# A nanobody at the tryptophan loop of a sugar aldolase

A tryptophan in a surface loop is the most distinctive residue of this site on a sugar aldolase from Enterobacterales. A leucine, a serine and a glycine follow it, with charged side chains around them. All structures and outcomes here were computed rather than measured, with each effect inferred by comparing predicted interfaces.

Target sequence: MTTLAKEEHALREEMIRIAASFFQRGYATGSAGNLSLLLPDGNILATPTGSCLGNLDPQRLSKVDPQGEWLSGDKPSKEVRFHLALYRNNPCCKAVVHLHSTWSTALSCLEGLDPQNVIRPFYPPMW

Starting nanobody: QVQLQESGGGLVQPGGSLRLSCAASGSISSFFRMGWYRQDPGKGRELVALIYRRGDLEYAGSVKGRFTISRDNAKNTVYLEMSSLKPEDTAVYYCNALRASIDEPDVDFWGQGTQVTVSS

Computed backbone of the complex, before any changes:
Amino acid sequence: MTTLAKEEHALREEMIRIAASFFQRGYATGSAGNLSLLLPDGNILATPTGSCLGNLDPQRLSKVDPQGEWLSGDKPSKEVRFHLALYRNNPCCKAVVHLHSTWSTALSCLEGLDPQNVIRPFYPPMW
Amino acid sequence: QVQLQESGGGLVQPGGSLRLSCAASGSISSFFRMGWYRQDPGKGRELVALIYRRGDLEYAGSVKGRFTISRDNAKNTVYLEMSSLKPEDTAVYYCNALRASIDEPDVDFWGQGTQVTVSS
């Protein structure tokens, strides 16, 4: 297993923990919300379309390149394009979380892999 | 329509090796991924190995380090090199090809299967 493959494996597991934290804290319910995580090679791991943040499988996570091409895993959420825009415009961003609530929709960048360390919320127009 | 034909199955002793081949009737370079699944009687199909168009590989934990998936686009063929075979690897092995994109419905193609039996 290469060094990059070992790092990706660890980040897949960490992504599961981050997603579960948001779900357990009530920031996402059912299949609402999505998450992505920046890989060292510049690709991202993203939650698949229709997935539940509290019940992700690290082997099924979507891998997407910086241009939005689906590389492996399950089919990514179409909203991944908004995640990619945040990574391009925020060099310190290591993860993006997209939360839905009854009253608002928000995208947030995470500088570290701690769900409580939110750098810059971004509120795109409802699409 | 693409047809998939598996070959290379058979009876082998524990610790032995086999090479499965999956020949496609058309170009394989356009599929999002191809791979191998296996099925014990009375159970659902279990993923064994995948090869994606851009080269990523995926293996079930039970076969990692023992099996290797590869392809030859010029021959329109996908291979599964199986080594250190165990009785637990006994199953019908199916070739699968997936045509898929983010914006289109998935289309799966399946072969007819080839039996692998690991027994003394």

Numbering runs sequentially along each chain, without an antibody scheme. In the starting model, binder Phe32 in CDR1 lay against target Trp70 and Leu71. CDR2 met the target's Leu71 to Gly73 stretch and nearby charges, while CDR3 reached its Trp70, Lys75 and Pro76. Each design was built on and compared with the best one so far, which I call the reference. All substitutions were in the binder.

## The acidic side chains of CDR3 and CDR2

The first design changed aspartate 103 and aspartate 106 to glutamate. Relative to the reference, this made the nanobody a poorer predicted binder. Asp106 had formed a salt bridge with target Lys75, whereas Glu106 only grazed that lysine and Trp70. Position 103 also lost its faint contact with target Lys78. Both charges were preserved, so the extra side-chain length probably misplaced one or both carboxylates.

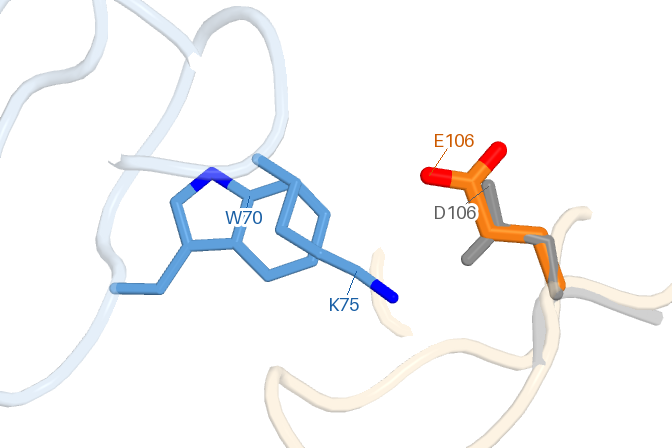
Aspartate 106 to glutamate, with the old side chain in gray, the new one in orange, and target Trp70 and Lys75 in blue. In every panel, a dashed line is a polar contact in that particular model; some don't hold up in repeat predictions, and the text doesn't count them.

Next came aspartate 56 to glycine with tyrosine 59 to leucine, both in CDR2. The way I read the prediction, the pair was roughly a non-event for binding. Asp56 had made a salt bridge to target Lys63 and both touched and hydrogen-bonded to Ser72, while Tyr59 had brushed target Gln59. Neither replacement held a steady contact, which suggests that those interactions were worth little or that something offset their loss. The reference stayed.

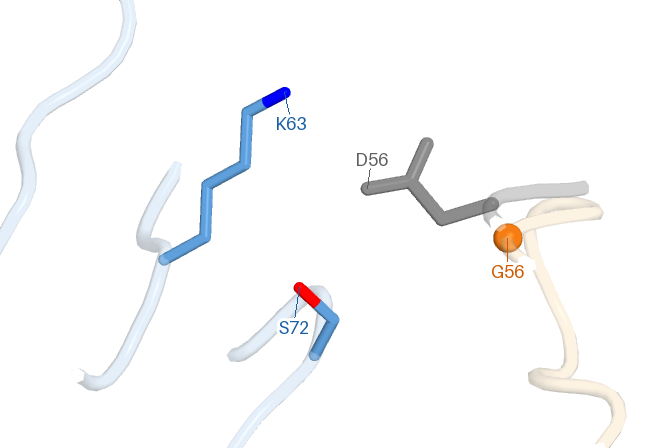
Aspartate 56 to glycine, beside target Lys63 and Ser72.

## Around the target's Trp70 loop

Phenylalanine 32 to tryptophan was paired with aspartate 103 to asparagine. Here was the call: predicted binding was far down. The model could no longer place the binder with confidence, leaving no new contacts to interpret. A larger ring may have fitted badly against target Trp70 and Leu71, or removing the charge near target Lys78 may have mattered.

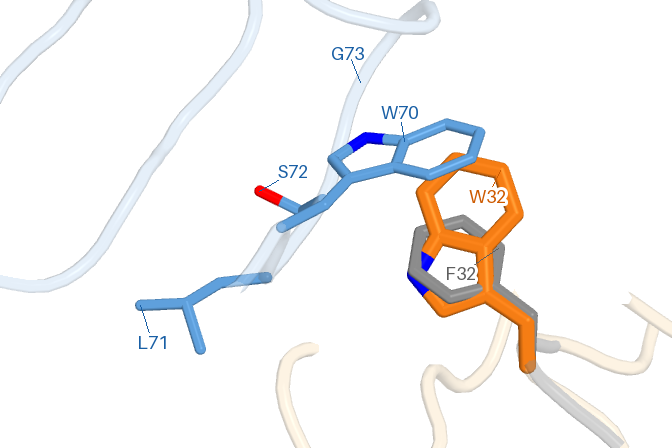
Phenylalanine 32 to tryptophan, overlaid on the reference pose near target Trp70 through Gly73.

Tyrosine 52 to tryptophan, together with serine 101 to alanine, appeared to impair modelled binding severely. Tyr52 had rested on target Ser72 and hydrogen-bonded to the Gly73 backbone, and the backbone of Ser101 had bonded to target Lys75. No reliable complex emerged afterward. Since alanine retains those backbone groups, I suspect the bulky indole, though the pairing left that unproven.

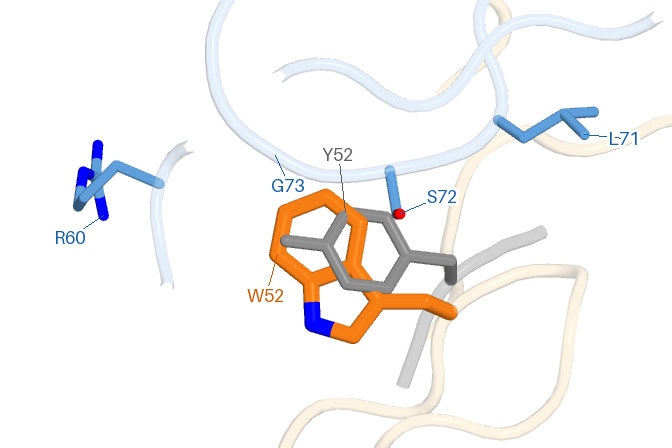
Tyrosine 52 to tryptophan, with target Arg60, Leu71, Ser72 and Gly73.

With phenylalanine 32 to threonine and aspartate 56 to leucine, the binder was predicted to grip the target far worse. Its position on the target became uncertain. A small polar group had replaced the ring against target Trp70 and Leu71, and a hydrocarbon had replaced the acid facing target Lys63. Either could have contributed.

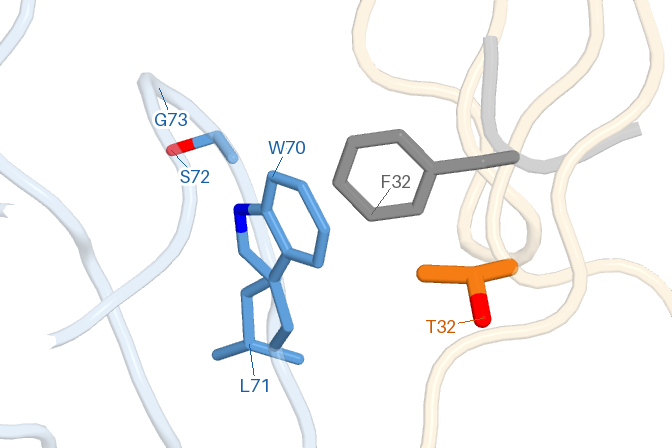
Phenylalanine 32 to threonine, facing target Trp70 through Gly73.

## CDR3 and the aromatics of CDR1 and CDR2

Compared with the reference, glutamate 104 to tyrosine alone made a much poorer binder in the prediction. Glu104 had hydrogen-bonded to target Lys75 through the backbone, which tyrosine could in principle also do, yet no convincing pose remained. The contacts did not explain a loss this large. Altered loop shape or charge is only a guess.

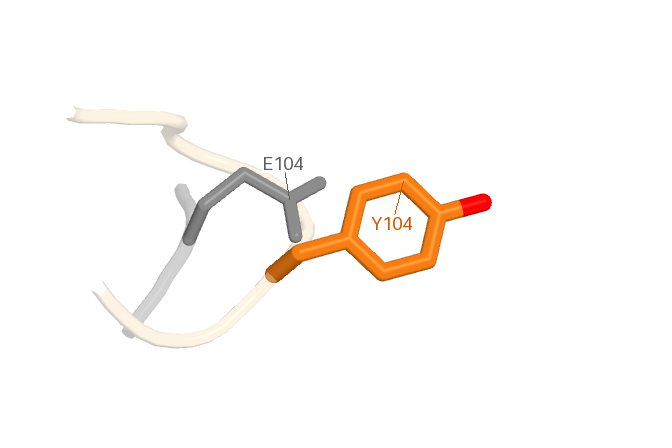
Glutamate 104 to tyrosine, with no target residue near enough to be drawn.

As I saw it, phenylalanine 32 to leucine plus aspartate 106 to phenylalanine was a heavy loss for computed binding. The complex could not be modelled confidently. Phenylalanine cannot replace the salt bridge that Asp106 made to target Lys75, and leucine offers no flat ring to target Trp70, so the design had two plausible liabilities.

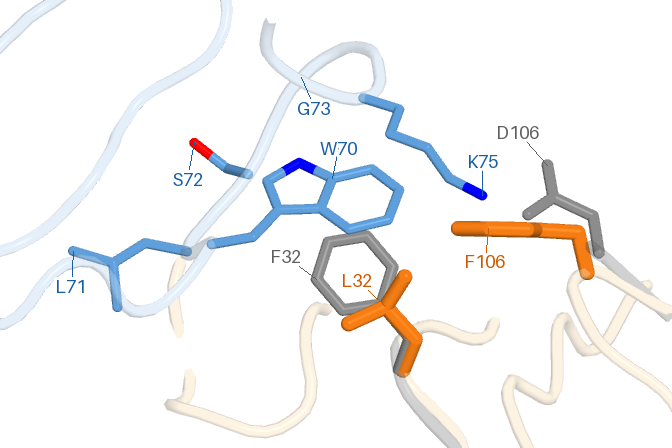
Phenylalanine 32 to leucine and aspartate 106 to phenylalanine, superimposed on the reference pose with target Trp70 through Gly73 and Lys75.

For serine 101 to glycine, the call was that predicted binding went up. The backbone hydrogen bond to target Lys75 was present both before and after, so that contact did not account for the gain. Glycine permits backbone angles that other residues disfavor, and it may have let CDR3 settle more comfortably. This design became the reference, carrying Gly101 forward.

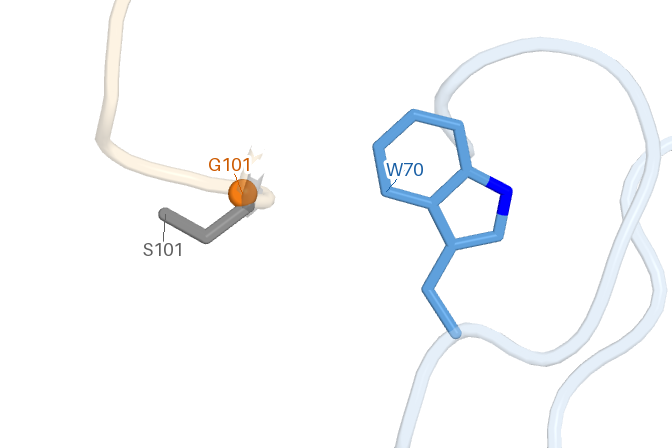
Serine 101 to glycine, near target Trp70.

Combining phenylalanine 32 to tyrosine with aspartate 103 to glycine appeared to weaken predicted binding greatly. In the new reference, Asp103 had formed a salt bridge with target Lys78. This design removed that acid and added a hydroxyl to the ring beside target Trp70 and Leu71. It gave no dependable pose, and the two effects could not be separated.

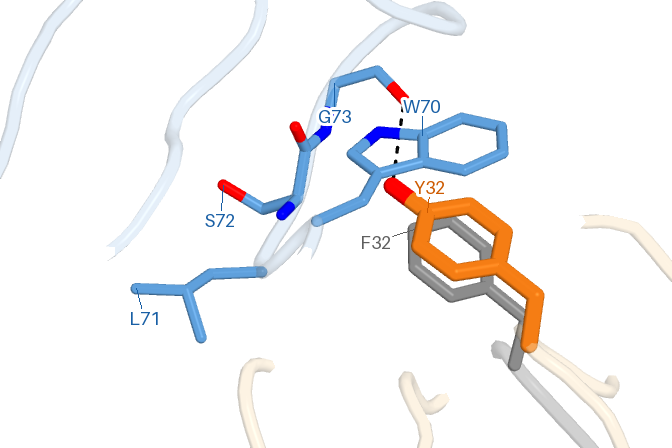
Phenylalanine 32 to tyrosine, alongside target Trp70 through Gly73.

With tyrosine 52 to phenylalanine and isoleucine 102 to methionine, the modelled grip was much worse. Phenylalanine lacks the hydroxyl with which tyrosine could bond to target Gly73. Methionine put a flexible chain where branched Ile102 had nestled against target Trp70 and Pro76. Either might explain why the binder found no well-defined placement.

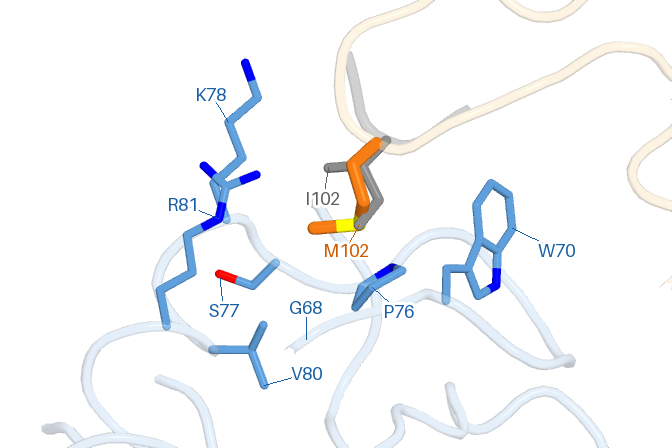
Isoleucine 102 to methionine, among target residues including Trp70, Pro76, Lys78 and Arg81.

Relative to the reference, aspartate 108 to glutamate made an essentially equivalent predicted binder. Neither acid had a lasting contact with the target, so the extra length presumably had little to disturb in this part of CDR3. The substitution was not kept.

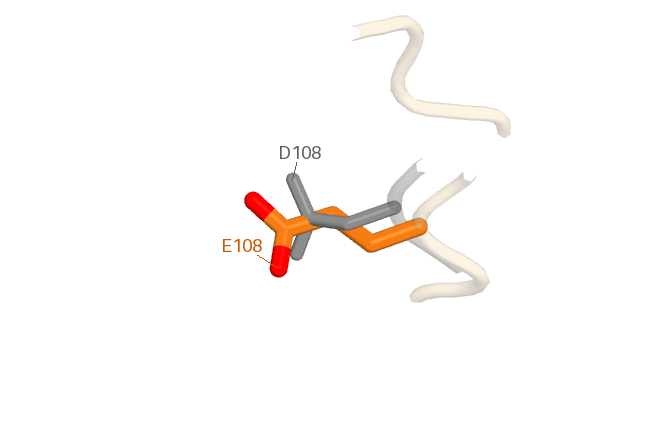
Aspartate 108 to glutamate, with no target residue close enough to show.

## CDR1 and CDR2 along Trp70, Leu71 and Ser72

To my eye, tyrosine 52 to lysine was a large loss for predicted binding. No trustworthy pose survived, and here a single substitution was responsible. The ring against target Ser72 and the hydrogen bond to Gly73 had been traded for a positively charged chain. My inference is that this charge was unwelcome near target Leu71 and Arg60.

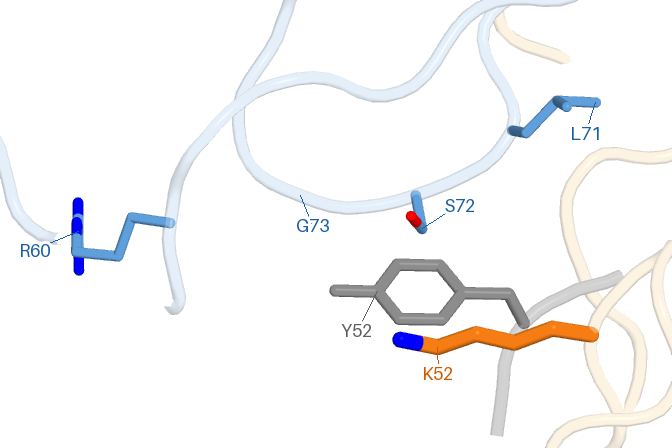
Tyrosine 52 to lysine, near target Arg60, Leu71, Ser72 and Gly73.

The next design joined phenylalanine 32 to valine with aspartate 56 to tyrosine. The call this time: computed binding was up. Val32 still touched target Trp70 but no longer Leu71. Tyr56 gave up the aspartate's salt bridge and hydrogen bond and lay across target Lys63, Leu71 and Ser72. A ring can suit such a surface, since much of a lysine side chain is hydrocarbon.

Elsewhere, binder Tyr52 gained packing with target Trp70 and Leu71, and binder Arg54 with target Glu69, while binder Ile102 left target Trp70 and Pro76. Packing seemed to have shifted toward CDR2, although neither substitution could claim the gain alone. Both joined Gly101 in the reference.

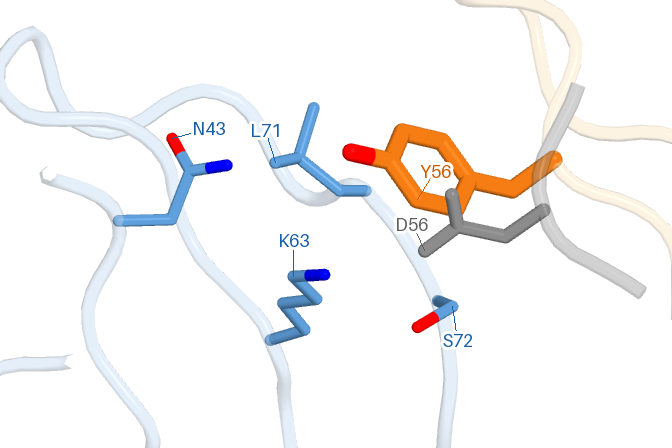
Aspartate 56 to tyrosine, with target Asn43, Lys63, Leu71 and Ser72.

Valine 32 to arginine appeared to impair binding badly in the model. Valine had sat against target Trp70, whereas the arginine design could not be placed reliably. Arginine can stack on tryptophan, and target Glu69 was nearby, but this spot may have been too confined for a long, charged side chain.

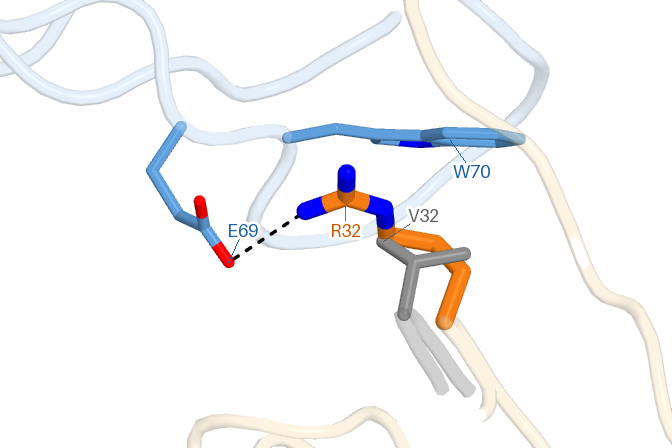
Valine 32 to arginine, beside target Glu69 and Trp70.

With valine 32 to histidine and tyrosine 52 to methionine, the binder was expected to grip the target better. His32 maintained the contact with target Trp70. Met52 covered target Trp70, Leu71 and Ser72 as tyrosine had, without the hydrogen bond to Gly73. Binder Arg54 also picked up a salt bridge to target Glu69, and binder Ala100 came against target Trp70. A flexible, uncharged methionine may have allowed its neighbors to fit more closely. Both substitutions entered the reference.

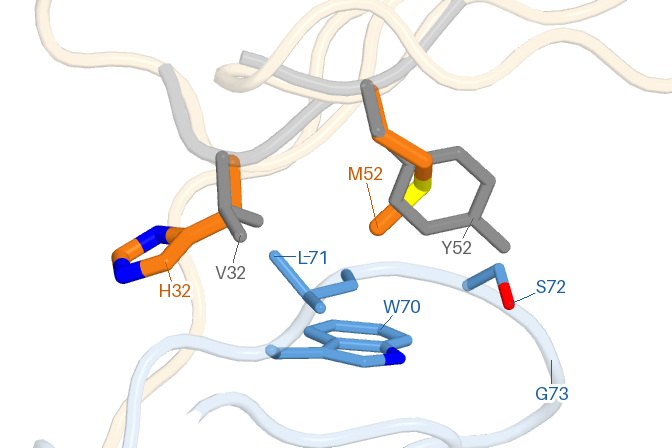
Tyrosine 52 to methionine and valine 32 to histidine, along target Trp70 through Gly73.

Against that reference, arginine 33 to tyrosine made a far poorer predicted binder. Arg33 had only skimmed target Trp70, yet replacing it left the binding arrangement unresolved. Direct contacts did not explain this. The arginine may have supported the surrounding binder loops, or tyrosine may have crowded them.

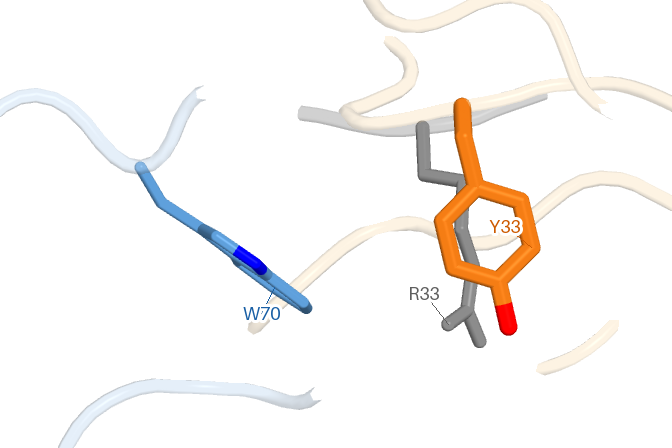
Arginine 33 to tyrosine, near target Trp70.

The way I saw it, returning methionine 52 to tyrosine was a loss for modelled binding. Tyrosine recovered the hydrogen bond to target Gly73 and still touched Leu71 and Ser72, but the position lost contact with target Trp70, as did binder Leu98 and Ala100. Binder Ile102 returned to target Trp70 and Pro76, and binder Arg33 came close to the like-charged target Arg60. This design isolated methionine as the preferred residue alongside His32, apparently because packing around the tryptophan outweighed the hydrogen bond. Met52 stayed.

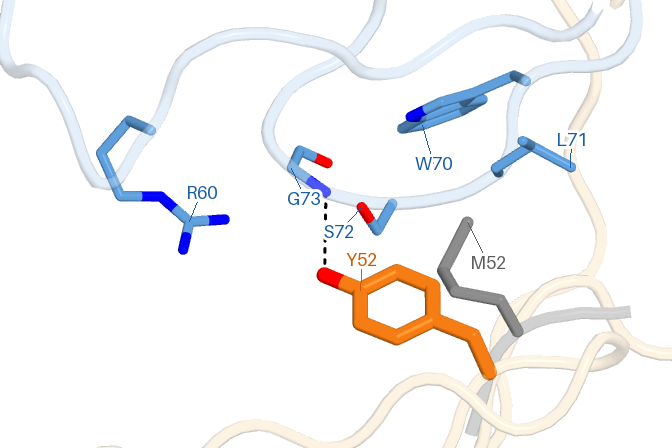
Methionine 52 to tyrosine, with target Arg60 and Trp70 through Gly73.

## The whole interface

The best design overall carried phenylalanine 32 to histidine, tyrosine 52 to methionine, aspartate 56 to tyrosine and serine 101 to glycine. It was predicted to bind far better than the start, with moderate confidence in the modelled interface.

Final nanobody: QVQLQESGGGLVQPGGSLRLSCAASGSISSFHRMGWYRQDPGKGRELVALIMRRGYLEYAGSVKGRFTISRDNAKNTVYLEMSSLKPEDTAVYYCNALRAGIDEPDVDFWGQGTQVTVSS

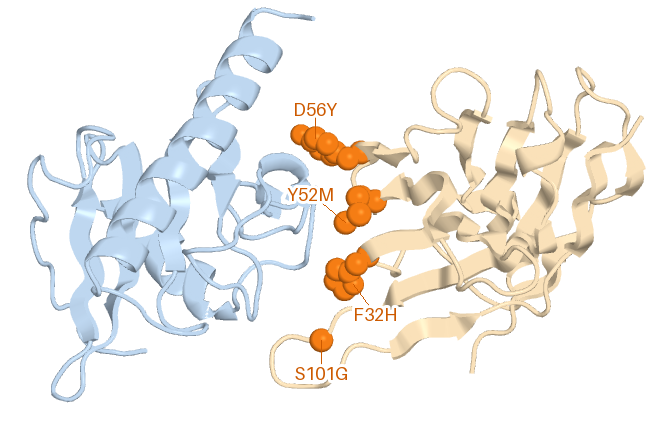
The final complex, with the target in pale blue, the binder in pale orange, and side chains that differ from the start as orange spheres.

The predictions favored a binder that surrounded target Trp70, here with His32, Met52, Leu98 and Ala100, and covered target Leu71 and Ser72 from CDR2. Position 52 did best with flexible, nonpolar methionine. Tyrosine at 56 and valine or histidine at 32 belonged to the improved designs, though only in paired substitutions. At 101, glycine was favored over serine and preserved the backbone bond to target Lys75.

Around that core, the favored interface matched charges: binder Arg53 and Arg54 with target Glu69, binder Glu58 with target Arg60, and binder Asp106 with target Lys75. Glu58 also hydrogen-bonded to the target's Gly73 backbone.

The predictions argued most directly against arginine at 32, lysine at 52, and tyrosine in place of Arg33 or Glu104. With less certainty, because the substitutions came in pairs, they also discouraged tryptophan at 32 or 52, threonine, leucine or tyrosine at 32, and any replacement of Asp103 or Asp106, even by glutamate.